# A nanobody against a PEP-utilising enzyme mobile domain

The target is the PEP-utilising enzyme mobile domain-containing protein from Acidimicrobiaceae bacterium.

Target sequence: MEKIGTGQKTYDYKIIRGLWKRLEGPEDVLDLMDTGTDGVIAVIRDAGATFLSPIFDDLSGVICTEGTIRSHIGIVSREFQIPGLIAAEFSHEPENGTAIILDGTETTGSIYLAD

Starting nanobody, numbered sequentially: QVQLQESGGGLVQAGGSLTLSCAVSGLTSSLIVMGWFRQAPGKEREFVAAIIPVSGATYYTDSVKGRFTISRDNAKNTVFLQMNSLKPEDTAVYYCAAPRNLKNQDISAQKAYDYWGQGTQVTVSS

A model of the two together, with the target as the first chain:
Amino acid sequence: MEKIGTGQKTYDYKIIRGLWKRLEGPEDVLDLMDTGTDGVIAVIRDAGATFLSPIFDDLSGVICTEGTIRSHIGIVSREFQIPGLIAAEFSHEPENGTAIILDGTETTGSIYLAD
Amino acid sequence: QVQLQESGGGLVQAGGSLTLSCAVSGLTSSLIVMGWFRQAPGKEREFVAAIIPVSGATYYTDSVKGRFTISRDNAKNTVFLQMNSLKPEDTAVYYCAAPRNLKNQDISAQKAYDYWGQGTQVTVSS
Repeated sequence: MEKIGTGQKTYDYKIIRGLWKRLEGPEDVLDLMDTGTDGVIAVIRDAGATFLSPIFDDLSGVICTEGTIRSHIGIVSREFQIPGLIAAEFSHEPENGTAIILDGTETTGSIYLAD
Repeated sequence: QVQLQESGGGLVQAGGSLTLSCAVSGLTSSLIVMGWFRQAPGKEREFVAAIIPVSGATYYTDSVKGRFTISRDNAKNTVFLQMNSLKPEDTAVYYCAAPRNLKNQDISAQKAYDYWGQGTQVTVSS
């Protein structure tokens, strides 16, 4: 499997598989609620964002490219036990719907393309 | 339909060795975790070992550390449990298990696993 990124884990999760889904704001969340949130790893910029609140507990994971584990997303990730990666860096951004793995078995969190 | 098939069980004398295999079929996505559990007569099913294939991370219950080794065939979705220095206390039905997506991140908990094999009997005589 190809490793495409790393970041700071929100808590000591092991591993989760899900579908990469870039979300830009509340409108995208509404669309996702219509198509289904199961198996989705939401990808957003700002770890302080609150627009994921309606669906957060249903997500398989969350990736933020900015912020800290003390930000809102970090807090709710730990509260709901949804694997999260903050301040993520990736070599390239896959298309929406791409299967990925968040691997938390080491100190740094990793993103892999799944098959 | 995801299916798990254990093999390799049998009767062995104390101090002996056995290798269990778990063949996985029907997968539409990558295998993220494979666990081994066992159930002795009159006891609850308990965690034995697990492997996370993407990183190669392995986990063991304390009573089998140093004696059991979990491994994976790189070419196929097959997981092995090498059991050495077997003791009568290891007598149990051994099950392999896999999650649909590991929503419960406690890999030692039975409820983290959705798919289960039928089990293979391991009997260790004194």

All structures and effects described here are computed predictions, and none has been confirmed by experiment.

## CDR1 and CDR2 against the target's strands

Consider I32W in the binder's CDR1. Relative to the starting design, predicted affinity is greatly lowered. I32 packs against target I15, R17 and I101, whereas the variant has no reliable pose. The indole is probably too large for this space, and isoleucine stays.

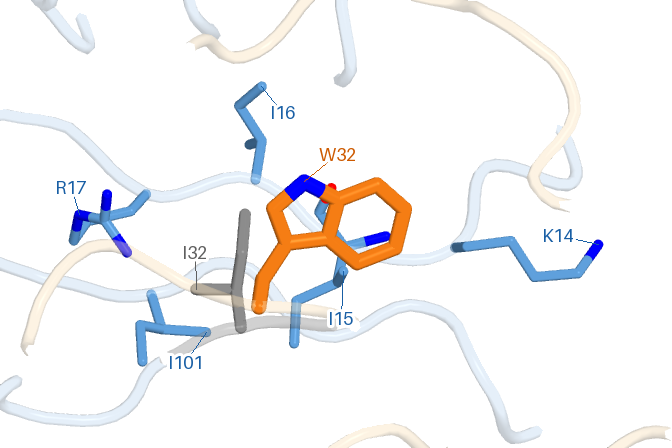
I32W on the earlier pose near target I15, R17 and I101, with the old side chain gray, the new one orange and target residues blue. The close-ups each come from a single predicted structure, whose polar contacts are dashed; the text goes by what most predictions agree on, which may be fewer bonds.

Relative to the starting design, S55N in CDR2 strengthens the predicted association. Serine hydrogen-bonds to target T105. The longer asparagine keeps that bond and also reaches target D103, which may outweigh the loss of packing between binder I52 and T105. This variant becomes the working design.

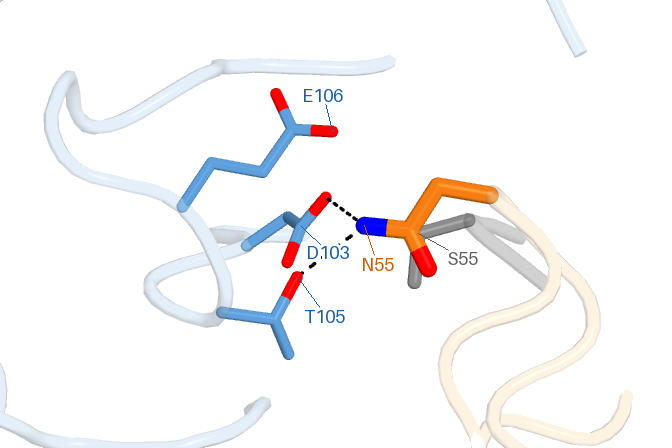
S55N beside target D103, T105 and E106.

## CDR3 position 105 and CDR2 position 54

The Q105G variant's predicted affinity stays about level with the working design. In CDR3, Q105 packs on target Y13 and P83 and hydrogen-bonds to the backbone of K14 and I15. Glycine makes only a backbone-to-backbone bond with K14, but binder N101 and N104 gain backbone bonds to target R17 and Y11, perhaps in compensation. The replacement is not adopted.

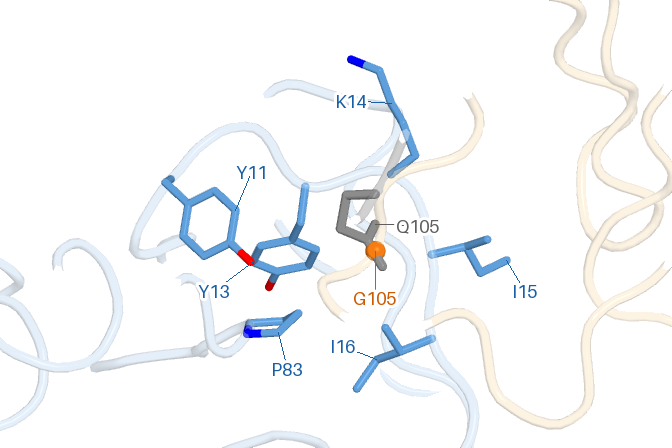
Q105G beside target Y13, K14, I15 and P83.

Consider V54T together with Q105G. Predicted affinity falls far below the working design. Threonine keeps valine's packing on target M1 and Y112, adds I101 and hydrogen-bonds to D103. However, G105 only grazes target K14, and binder I52 and Y59 lose their packing on I15 and K14. Since Q105G alone is neutral, the cost seems to come from threonine or from the pairing. Neither is kept.

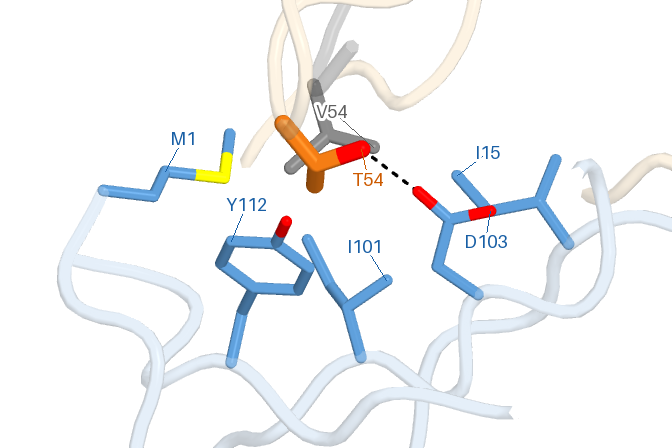
V54T among target M1, I101, D103 and Y112.

Relative to the working design, Q105L greatly weakens the predicted association. Leucine cannot make glutamine's side-chain hydrogen bonds and hardly meets target K14, while binder I52 and Y59 again lose their packing. Glycine also lacks the amide yet is tolerated, so the likelier problem is a branched, nonpolar group beside the target's backbone. Q105 stays.

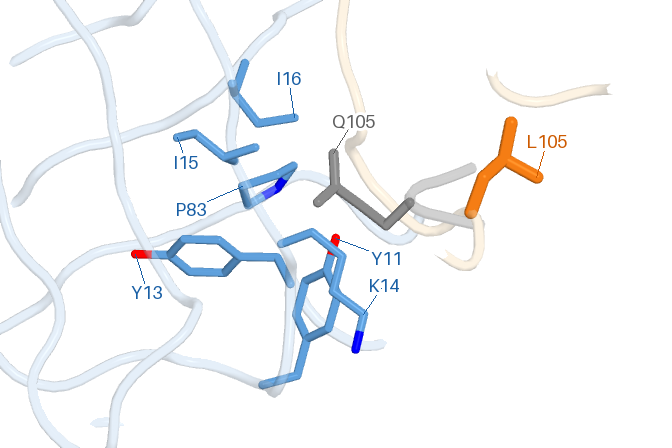
Q105L beside target Y13, K14, I15 and P83.

## CDR1 and the polar contacts of CDR2

With S30R and N55L together, predicted affinity sinks far below the working design. S30 in CDR1 makes backbone hydrogen bonds with target R17 and D115, and N55 bonds to D103 and T105. The variant has no dependable pose. Arginine may clash with the like charge of R17, and leucine removes a polar partner, but the effects cannot be separated. Both are discarded.

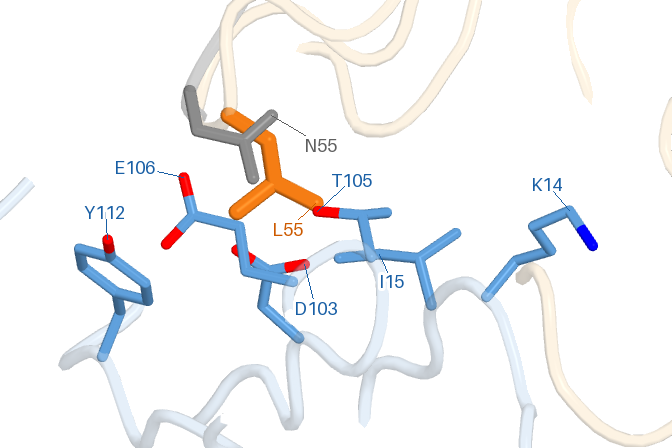
N55L on the earlier pose, near target D103, T105 and E106.

Consider L31R in CDR1. Predicted affinity is sharply lowered, and no convincing pose emerges. L31 only brushes target M1 and R17, so its contacts do not explain the loss. It may instead support the shape of its own loop, and it is retained.

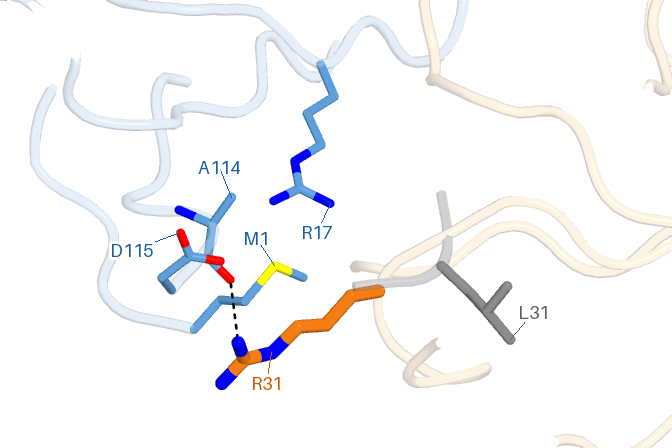
L31R near target M1, R17 and D115.

Relative to the working design, S30F greatly weakens the predicted association. Phenylalanine preserves the backbone bond to target R17 but loses the one to D115, and the binder shifts. Across the interface, binder I52, N55 and Y59 lose contacts with target I15, T105 and K14. The ring seems to fit only by displacing the nanobody, so serine stays.

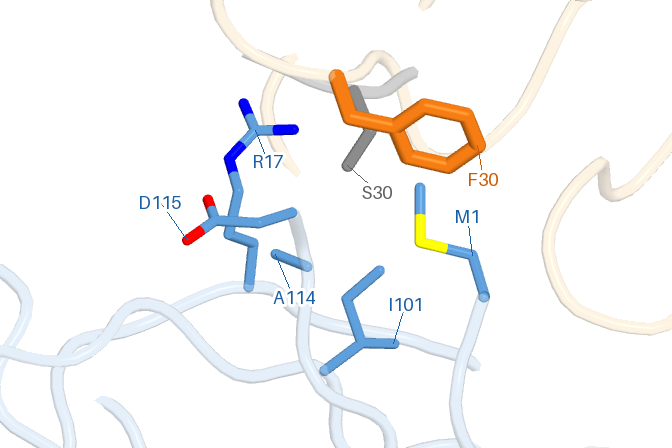
S30F beside target R17, A114 and D115.

The N55E variant's predicted affinity drops far below the working design, with no reliable pose. Asparagine can donate hydrogen bonds to target D103 and T105. Glutamate cannot, and it brings a negative charge close to target D103 and E106, where repulsion is likely. N55 is retained.

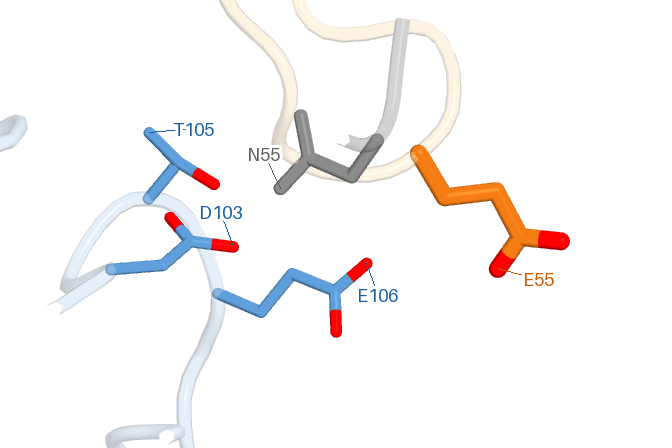
N55E on the earlier pose, near target D103, T105 and E106.

Consider L31Q. Predicted affinity is greatly lowered, and the variant cannot be placed with confidence. Leucine's faint contact with target M1 and R17 again offers little explanation. Because neutral glutamine fares as poorly as arginine, the loss of a hydrophobic side chain is a more plausible cause than charge. Leucine stays.

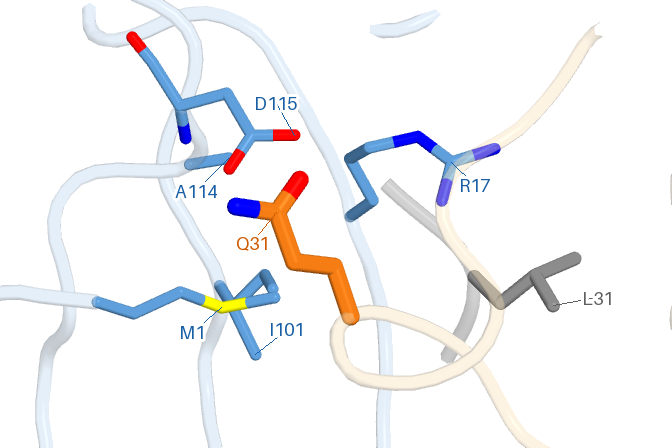
L31Q on the earlier pose, near target M1, R17 and D115.

## The CDR2 face and neighbouring loops

Relative to the working design, V54M with A57H strengthens the predicted association. Methionine extends valine's packing on target M1 and Y112 to I101 and D103, although binder I32 loses touch with I101. Histidine keeps alanine's packing on target T105 and adds a hydrogen bond to E106. A flexible nonpolar chain and a donor facing an acid both suit these surroundings, but neither can be credited alone. Both enter the working design.

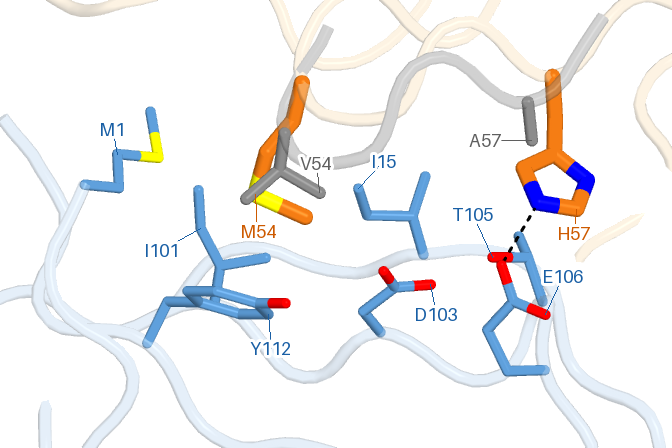
V54M and A57H with target M1, I101, D103, T105, E106 and Y112.

The L102P variant's predicted affinity sinks far below the working design. In CDR3, leucine packs on target K14, whereas proline packs on I15 and makes a backbone bond with R17. Binder K103 gains a salt bridge to target D38, but N101 loses its contacts with I16 and the R17 backbone, and M54 leaves I101. Proline's rigid ring probably reshapes the loop at a cost the new contacts do not repay. L102 remains.

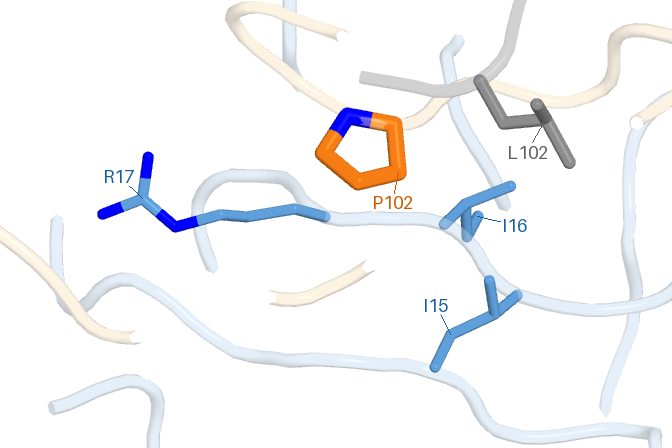
L102P near target I15, I16 and R17, with the earlier binder laid onto the new pose.

Consider L31Q combined with I52F. Predicted affinity is greatly lowered, and no credible pose remains. Beforehand, L31 grazes target R17 and I52 in CDR2 packs on I15. Phenylalanine might crowd I15, but L31Q is already damaging alone in an earlier design, so the ring's own effect is unknown. Neither is adopted.

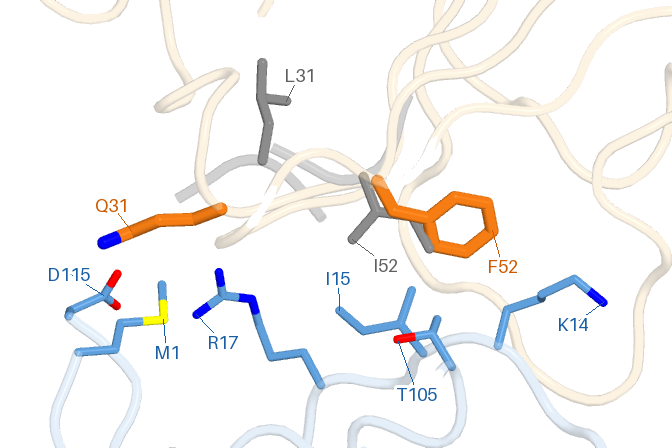
I52F and L31Q on the earlier pose, near target M1, I15, R17 and T105.

Relative to the working design, I52R with Y59W greatly weakens the predicted association. I52 and Y59 pack on target I15 and K14 respectively, while the variant has no trustworthy pose. Arginine would put a charge against a nonpolar side chain, and tryptophan adds bulk beside the lysine. Either could be responsible, and both are dropped.

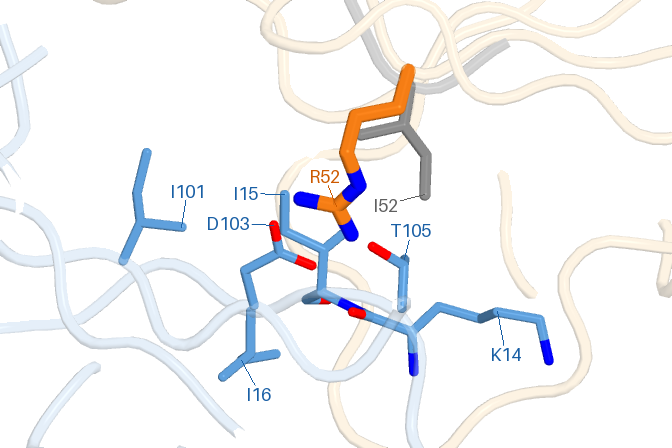
I52R on the earlier pose, near target K14, I15 and I101.

## CDR3 along the target's backbone

The Q105G variant, now made with M54 and H57 present, rises above the working design in predicted affinity. Glycine again trades glutamine's contacts with target Y13, P83 and the K14–I15 backbone for a backbone-to-backbone bond with K14. Binder I32 gains packing on target I16 and I101, and R100 forms a salt bridge with D38. Meanwhile, binder N55 loses its bond to D103, and N101 loses contacts with I16 and R17. Removing the side chain may let the loops settle differently, and the benefit appears to depend on the CDR2 background. G105 joins the working design.

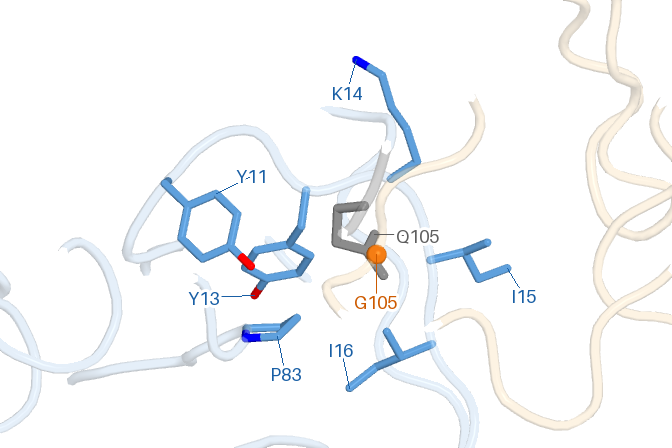
Q105G near target Y13, K14, I15 and P83.

Consider N104T. Relative to the working design, predicted affinity is greatly lowered. N104 bonds through its backbone to target Y11, packs on Q81 and hydrogen-bonds to the Q81 backbone. The shorter, branched threonine merely skims target I16 and P83. Binder K103 replaces R100 as the partner of target D38, and S30 and I32 lose contacts with R17 and I16. Asparagine probably anchors this end of CDR3, and it stays.

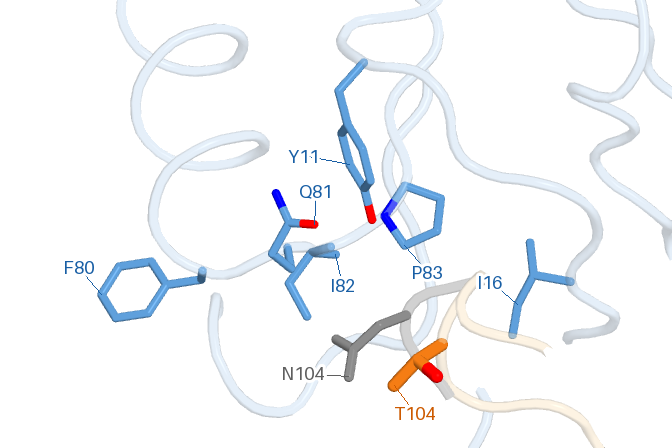
N104T near target Y11, I16, Q81 and P83.

## The complex as a whole

The best design carries V54M, S55N, A57H and Q105G. Its modelled interface is confident, and its predicted affinity is far above that of the start.

Final sequence: QVQLQESGGGLVQAGGSLTLSCAVSGLTSSLIVMGWFRQAPGKEREFVAAIIPMNGHTYYTDSVKGRFTISRDNAKNTVFLQMNSLKPEDTAVYYCAAPRNLKNGDISAQKAYDYWGQGTQVTVSS

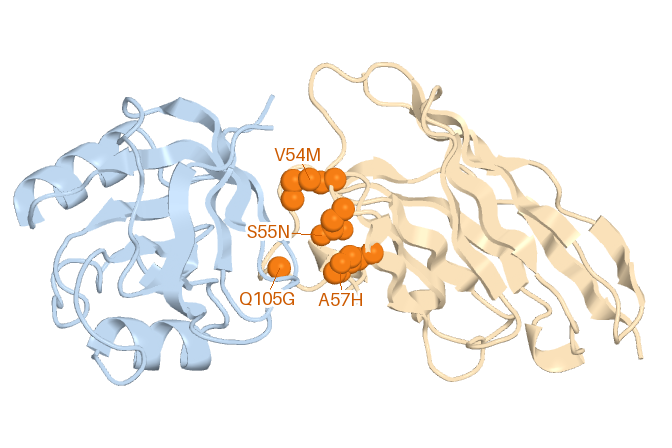
The final complex, with the target pale blue, the binder pale orange and the changed side chains as orange spheres.

The predictions favor a binder that follows target K14 to R17 with compact nonpolar side chains and backbone hydrogen bonds. Binder I32, I52, Y59, L102 and I107 supply packing, while S29, S30, N101 and G105 supply the bonds. Position 30 is best kept small, and position 31 as leucine despite its slight contact.

In CDR2, they favor a neutral amide at 55 beside target T105, together with methionine at 54 against M1, I101 and Y112 and histidine at 57 facing E106. With those in place, CDR3 does best with glycine at 105, asparagine at 104 against target Q81, and R100 paired with D38.

The predictions disfavor large aromatic rings at binder positions 30 and 32, polar residues at 31, an acid at 55, proline at 102, threonine at 104 and leucine at 105. A new local contact appears to be worth little if the other loops lose their fit to make it.